# Helices, strand and loops: a minibinder against a bacterial DUF4194 protein

The target was a bacterial DUF4194 domain-containing protein.

Target sequence: MNSHWQDLASNSNGYYEEDDFAAATYRLVTDQVIYHSDLKGRKIYSIIDQYERHIAKALAPLGVTIGVDRQLLYAYALPQHPSLTTATIPQTMFALVLRGLYEDGMRAGQVSDDSGEIICDFIELQEKYRLMTNRELPPKGELETLIRTARRWGIVRRLEAGDTHLSGLNIESDDGGIAIRPAIRVILGEAALQQLALWGAKDRDVELPPAEDSDAQQPSPDDIP

Starting binder sequence: MAKSTQELIQEALEELEESQEREEAESESPDERAVPGPGSFGGEDNPDNKKILKRLKKHLGLD

Backbone model:
Amino acid sequence: MNSHWQDLASNSNGYYEEDDFAAATYRLVTDQVIYHSDLKGRKIYSIIDQYERHIAKALAPLGVTIGVDRQLLYAYALPQHPSLTTATIPQTMFALVLRGLYEDGMRAGQVSDDSGEIICDFIELQEKYRLMTNRELPPKGELETLIRTARRWGIVRRLEAGDTHLSGLNIESDDGGIAIRPAIRVILGEAALQQLALWGAKDRDVELPPAEDSDAQQPSPDDIP
Amino acid sequence: MAKSTQELIQEALEELEESQEREEAESESPDERAVPGPGSFGGEDNPDNKKILKRLKKHLGLD
């Protein structure tokens, strides 16, 4: 196990140690998205970019697929066989609204050529959330929690002063906003959207028994998700 | 005749909204129900993710 990283470290001309490769690979899996533009992600992205084939080989036996977008400078990890993920309905609805905003921005030509991000102020977010979900955008405290979770997932970040120079939103957003990040197309890609679209079709699970392990047991109707 | 990305997003939202309305009619705590989400590996609460992360740590020599 460690001999794989030893060989890579030896061939790196002293730039990287064994722990650098192990840590970068672990962080890619646990964070699922690594952006070069993030301060803490810069070294990790560089390792993944340069050693993508070796890291992909290390993860393949664990059922993990990786990819690197070298134009937008981010890396990601996805399961080959997705298992149940745990999230709340508000968290998942919020992520889907962001995915819809990203799709709209792509159609409107609003995606940054450099970062692949779409800037969304909170007024725009509020309007779109209401339109897409028939609910009001959560109040500030809950909204902050939703944004924090989405940031952990690698699909948003909060706007910072440097963003006003790049986005052209220099002074117009008093309450700030978010940047929807390009990995959202991969994290909430077609397969994930299909899973979510079929998730609530319990009355129509005619050919798709519940995914219990060897028993094919059906859940009780009172607890069906 | 594949569905568009926008159609899939709308259908997913409709299913989640219907599920939330049903749970609100039947229970006081619909937020406790686990649903699919975008964070496949970031959710260490999922038993299958925990197994993968444990094997990953052992494989990588991280504890």

Nothing was measured in the lab: the structures were predicted, and each effect was judged from a computed score.

## A loop position and the two helices

The first variant, D31->H, left the predicted stability of the complex about the same. Neither the aspartate nor the histidine at this binder loop position held a steady contact with the target, so there was probably little to gain or lose. The starting design remained the current lead.

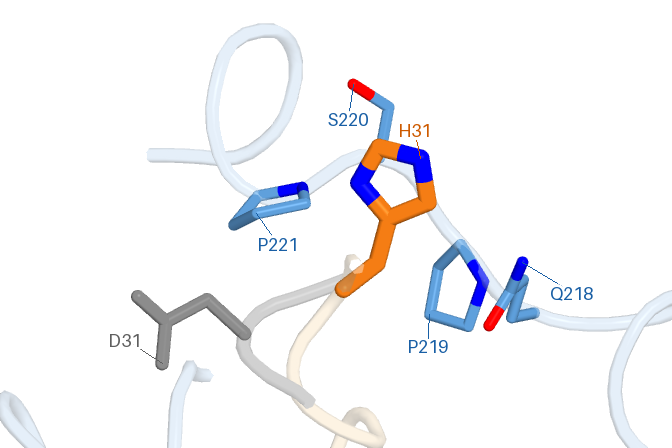
D31->H near target Q218, P219, S220 and P221, with the old binder laid onto the new pose, the old side chain gray, the new one orange and target residues blue. Throughout, dashed lines are the polar contacts of just the one model drawn; some don't hold up in repeat predictions, and the text doesn't count them.

A12->F/L62->Y was predicted to destabilize the complex and was dropped. In the current lead, A12 on helix 1 sat against target L96 and L196, while L62, near the binder's C-terminus, rested on target A22 and Y26. The variant could not be placed reliably, so its contacts were unknown. An aromatic ring may have been too bulky at either site, but the effects of the two edits could not be separated.

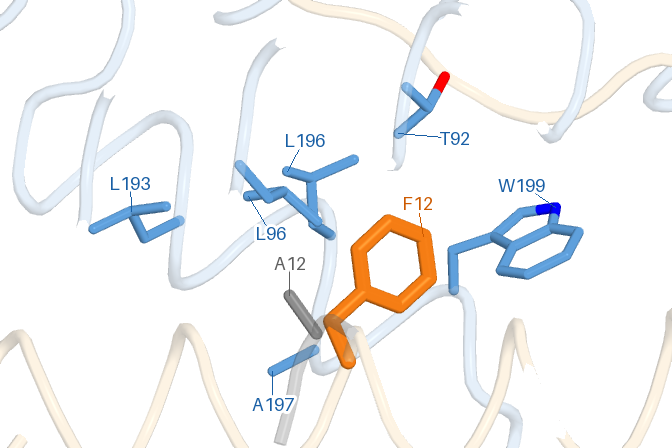
A12->F among target T92, L96, L193, L196, A197 and W199.

D48->P/K58->A was level with the current lead by the score and was not kept. On binder helix 2, D48 had only grazed target S83 and K58 had no lasting partner. Neither replacement found one. Elsewhere, a hydrogen bond from the backbone of binder G37 to target T85 disappeared without evident cost.

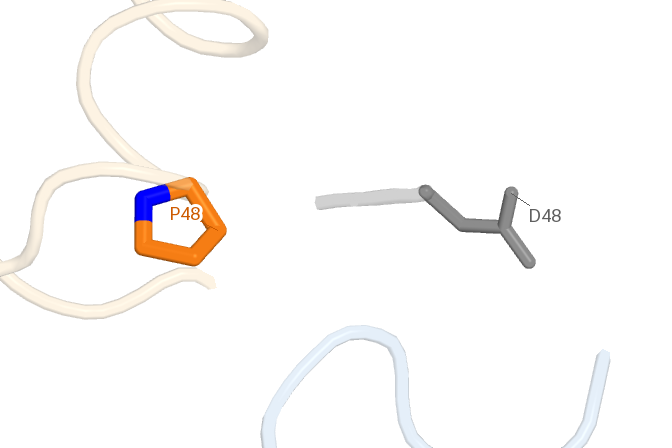
D48->P, with the old binder laid onto the new pose and no target residue near enough to draw.

Q6->K was expected to bind about as strongly as the current lead. The glutamine on helix 1 had leaned on target E103 and hydrogen-bonded to target D104. Lysine formed a salt bridge with D104 but also lay against the positively charged target R107. Attraction and repulsion may have cancelled, which shows why a new charge must be read against all its neighbors. Q6 stayed.

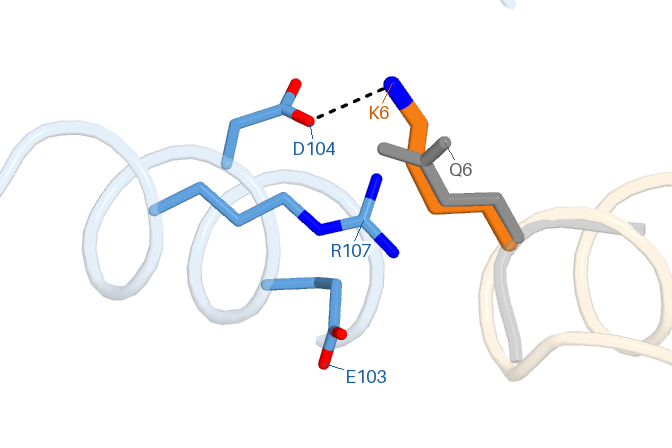
Q6->K beside target E103, D104 and R107.

R22->W gave a poorer predicted binder and was discarded. The arginine on helix 1 had no steady hold on the target, and the tryptophan variant yielded no trustworthy pose. The contacts did not explain this result.

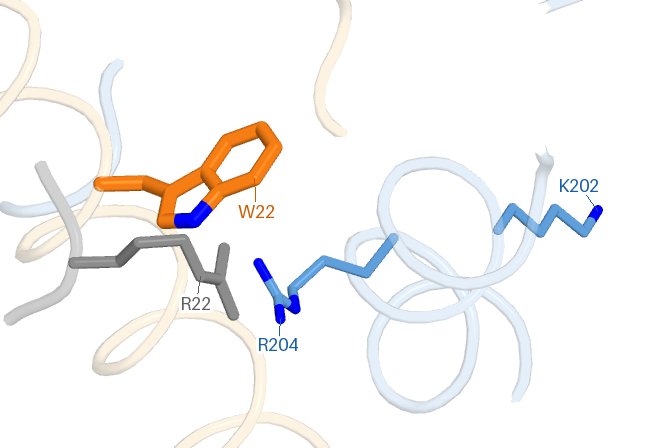
R22->W with target K202 and R204.

## Helix 2 and the surface around target Y26 and V29

L60->Y was expected to be a weaker binder, so the leucine stayed. Binder L60 had nestled against target T25 and Y26, whereas the variant's placement was too uncertain to interpret. One possibility was that this site could not accommodate tyrosine's larger, rigid ring and polar hydroxyl.

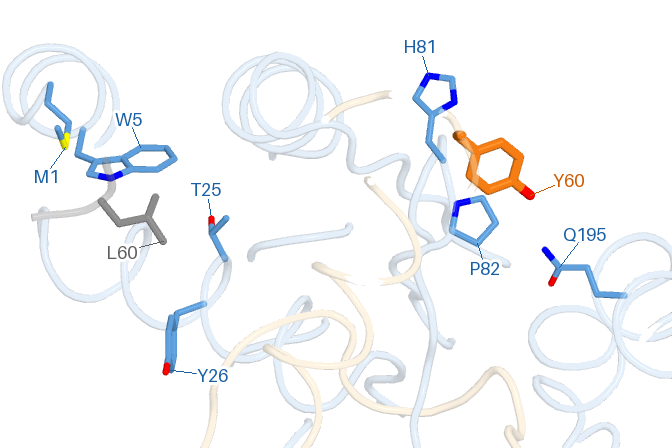
L60->Y, with the variant laid onto the earlier pose, near target residues including M1, W5, T25 and Y26.

K57->R made no appreciable difference to predicted binding. The lysine lay against target Y26, and arginine preserved that contact while adding a hydrogen bond to the same residue. Such a bond competes with bonds to water, which may be why it brought no benefit. The starting design was still the current lead.

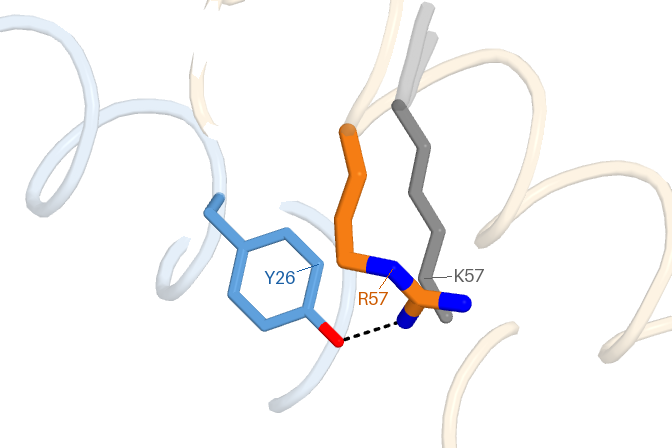
K57->R next to target Y26.

I52->F was predicted to stabilize the complex greatly. The isoleucine on helix 2 had scarcely reached target L62, but phenylalanine settled against target V29, V64 and L84. Binder F41 also gained contact with target L84, binder H59 met target P61, and the backbone of binder P36 hydrogen-bonded to target Q195.

The likely explanation was that the longer side chain covered a hydrophobic patch beyond isoleucine's reach. Binder F41 already touched target V29 and V64, so the two rings now shared one nonpolar surface. Because the edit was made alone, the gain could be assigned to it. This variant became the current lead.

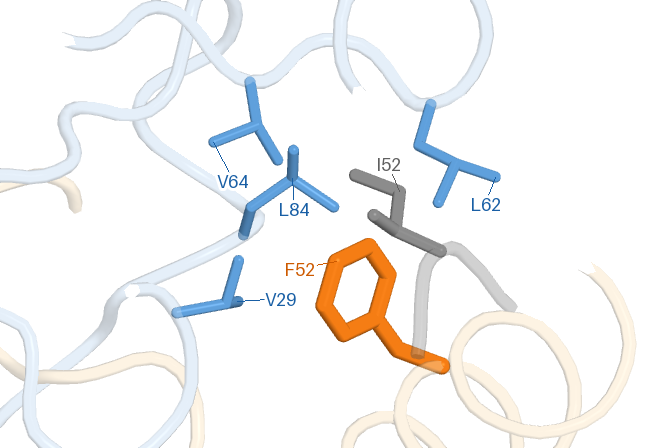
I52->F with target V29, L62, V64 and L84.

## The strand and neighboring nonpolar contacts

P36->F was inferior by the score and was not carried forward. In the binder's short strand, proline had touched target P82 and W199. Phenylalanine kept P82 and lay against target Q195 and L196, but lost W199 and the backbone hydrogen bond to Q195. Next door, binder G37 lost its backbone pairing with target P82 and T85. Proline restricts backbone shape, so replacing it may have unsettled the strand in a way that new contacts at binder P38 and S40 did not offset.

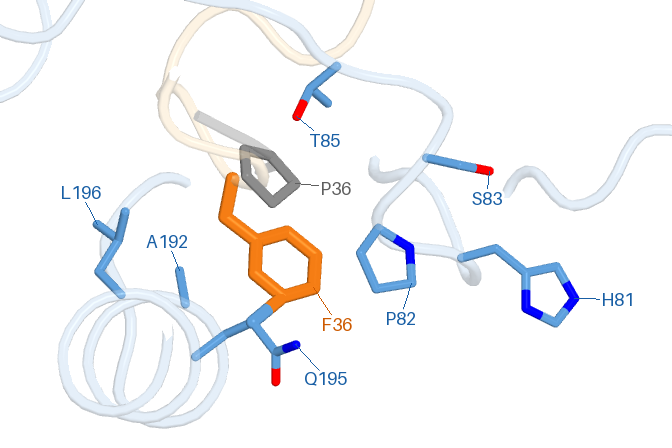
P36->F among target residues including P82, T85, Q195 and L196.

E17->Q/F41->M was neither a better nor a poorer predicted binder, and the current lead stood. Glutamine kept the contacts with target M93 and T133 and added a hydrogen bond to the T133 backbone. In the binder's loop, methionine still reached target V29, V64, A77, L78 and P79, though no longer L84 or T85. A flexible hydrophobic chain seemed able to do much of the ring's work, although a gain from one edit could have masked a loss from the other.

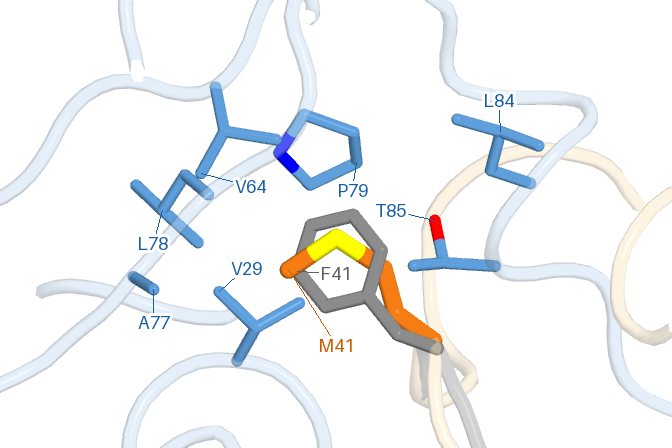
F41->M with target V29, V64, A77, L78, P79, L84 and T85.

L56->I was predicted to destabilize the complex and was rejected. Both isomers touched target Y26, V29 and L62 from helix 2, so the local contacts offered no explanation. Farther away, binder Q6, P36 and G39 lost hydrogen bonds to the target. Isoleucine branches closer to the backbone and suits helices less well than leucine, which might have shifted how the binder sat.

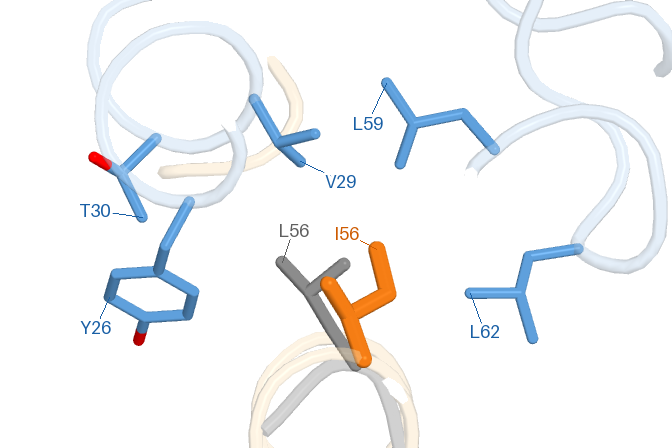
L56->I with target Y26, V29, T30, L59 and L62.

## Helix 1 and the segment between the helices

S19->E/G43->D was expected to be a stronger binder and became the current lead. On helix 1, serine had touched target W199, while the longer glutamate reached target I89 as well. In the loop, glycine had no steady partner, but aspartate formed a salt bridge with target R152 and a hydrogen bond to target W153. Either set of contacts could have outweighed the losses, which included salt bridges from binder R22 and R33 to target D203. Neither edit was tested alone.

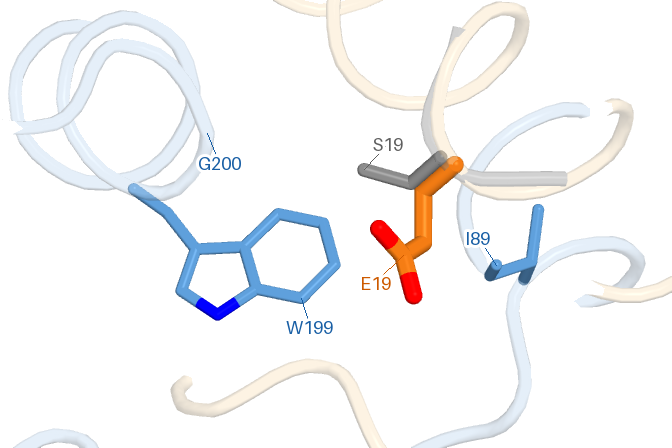
S19->E beside target I89, W199 and G200.

E23->L/S40->P was superior by the score and took over as the current lead. Binder position 23 only brushed target I89, whether as glutamate or leucine. In the loop, S40 had rested on target W153, and proline extended that contact to target D31 and Q32. Proline may have stiffened a glycine-rich stretch while adding contact surface, but the leucine could also have contributed, so the credit belonged to the pair.

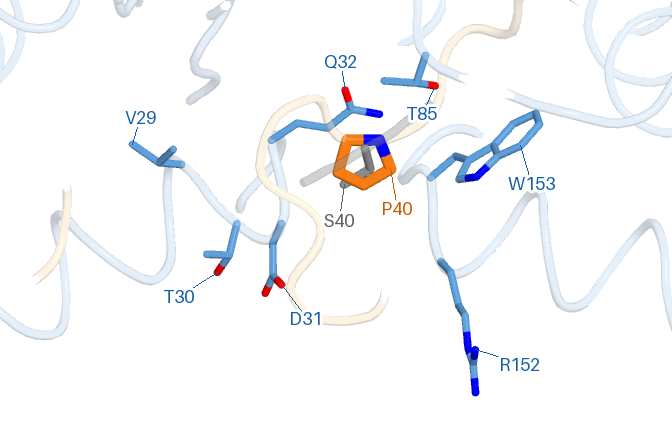
S40->P among target residues including D31, Q32, R152 and W153.

E15->D/L16->I produced a poorer predicted binder and was set aside. On helix 1, aspartate retained the contact with target A197 and the salt bridge with target R204, but lost a backbone hydrogen bond to that arginine. Isoleucine kept leucine's partners, target T92, M93 and W199, and added I89. Both replacements favor helices less than the originals, so a less stable helix 1 was a plausible cause even though most contacts survived.

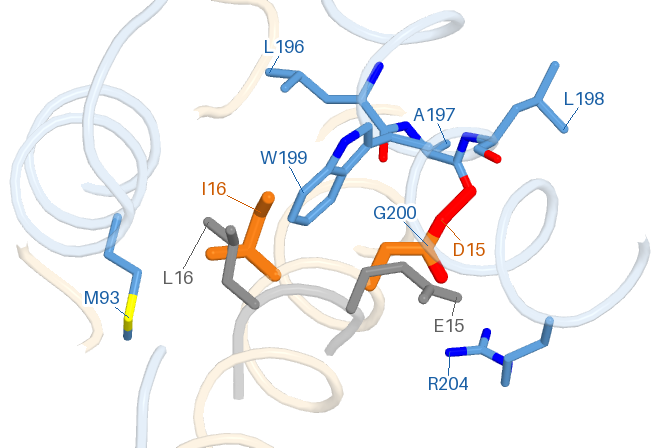
E15->D/L16->I with target residues including M93, A197, W199 and R204.

L8->A/V35->I was expected to be a weaker binder, leaving the current lead in place. L8 on helix 1 had spanned target L193 and Q194, whereas alanine reached only L193. In the strand, isoleucine preserved valine's backbone pairing with target A87 and its contacts with target T88, I89 and W199, and added T92. However, nearby binder P36, P38 and G39 each lost an interaction. The cost could have come from reduced packing at position 8, crowding along the strand, or both.

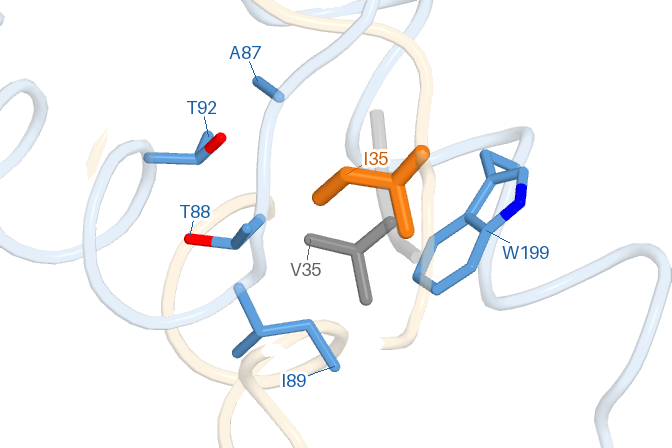
V35->I with target A87, T88, I89, T92 and W199.

## The whole interface

The best design overall carried S19->E/E23->L/S40->P/G43->D/I52->F. It was a far better predicted binder than the start, and its interface was modelled with confidence.

Final sequence: MAKSTQELIQEALEELEEEQERLEAESESPDERAVPGPGPFGDEDNPDNKKFLKRLKKHLGLD

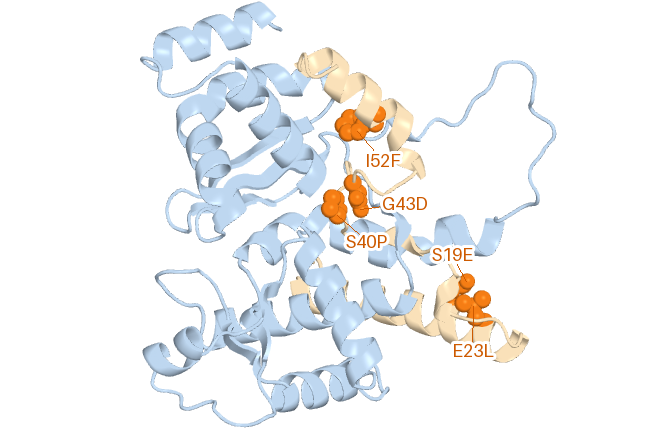
The final complex, with the target pale blue, the binder pale orange and the side chains that differ from the start as orange spheres.

Above all, the predictions favored hydrophobic coverage of the surface around target Y26, V29 and V64. That meant phenylalanine at binder position 52, leucines at 56 and 60, and a large nonpolar side chain at 41. On helix 1, binder L8, I9, A12, L13 and L16 formed a second nonpolar face against target M93, L96, L193, L196 and W199. Beside it, binder glutamates 15, 18 and 19 paired with target R204, and 17 and 24 with target R135.

Between the helices, the predictions favored a strand that paired its backbone with target T85 and A87, with proline at binder position 36. Binder P40 and D43 each arrived in a favorable pair of edits and contacted target W153, although the contacts of D43 did not persist in the final model.

The predictions disfavored the aromatic replacements tried at binder positions 22, 36 and 60, and at 12 and 62 together. They also went against isoleucine at 56 and the pairs E15->D/L16->I and L8->A/V35->I. A new salt bridge at position 6 or hydrogen bond at 57 brought no predicted gain. Added bulk helped most clearly where the old side chain had fallen short of a hydrophobic patch.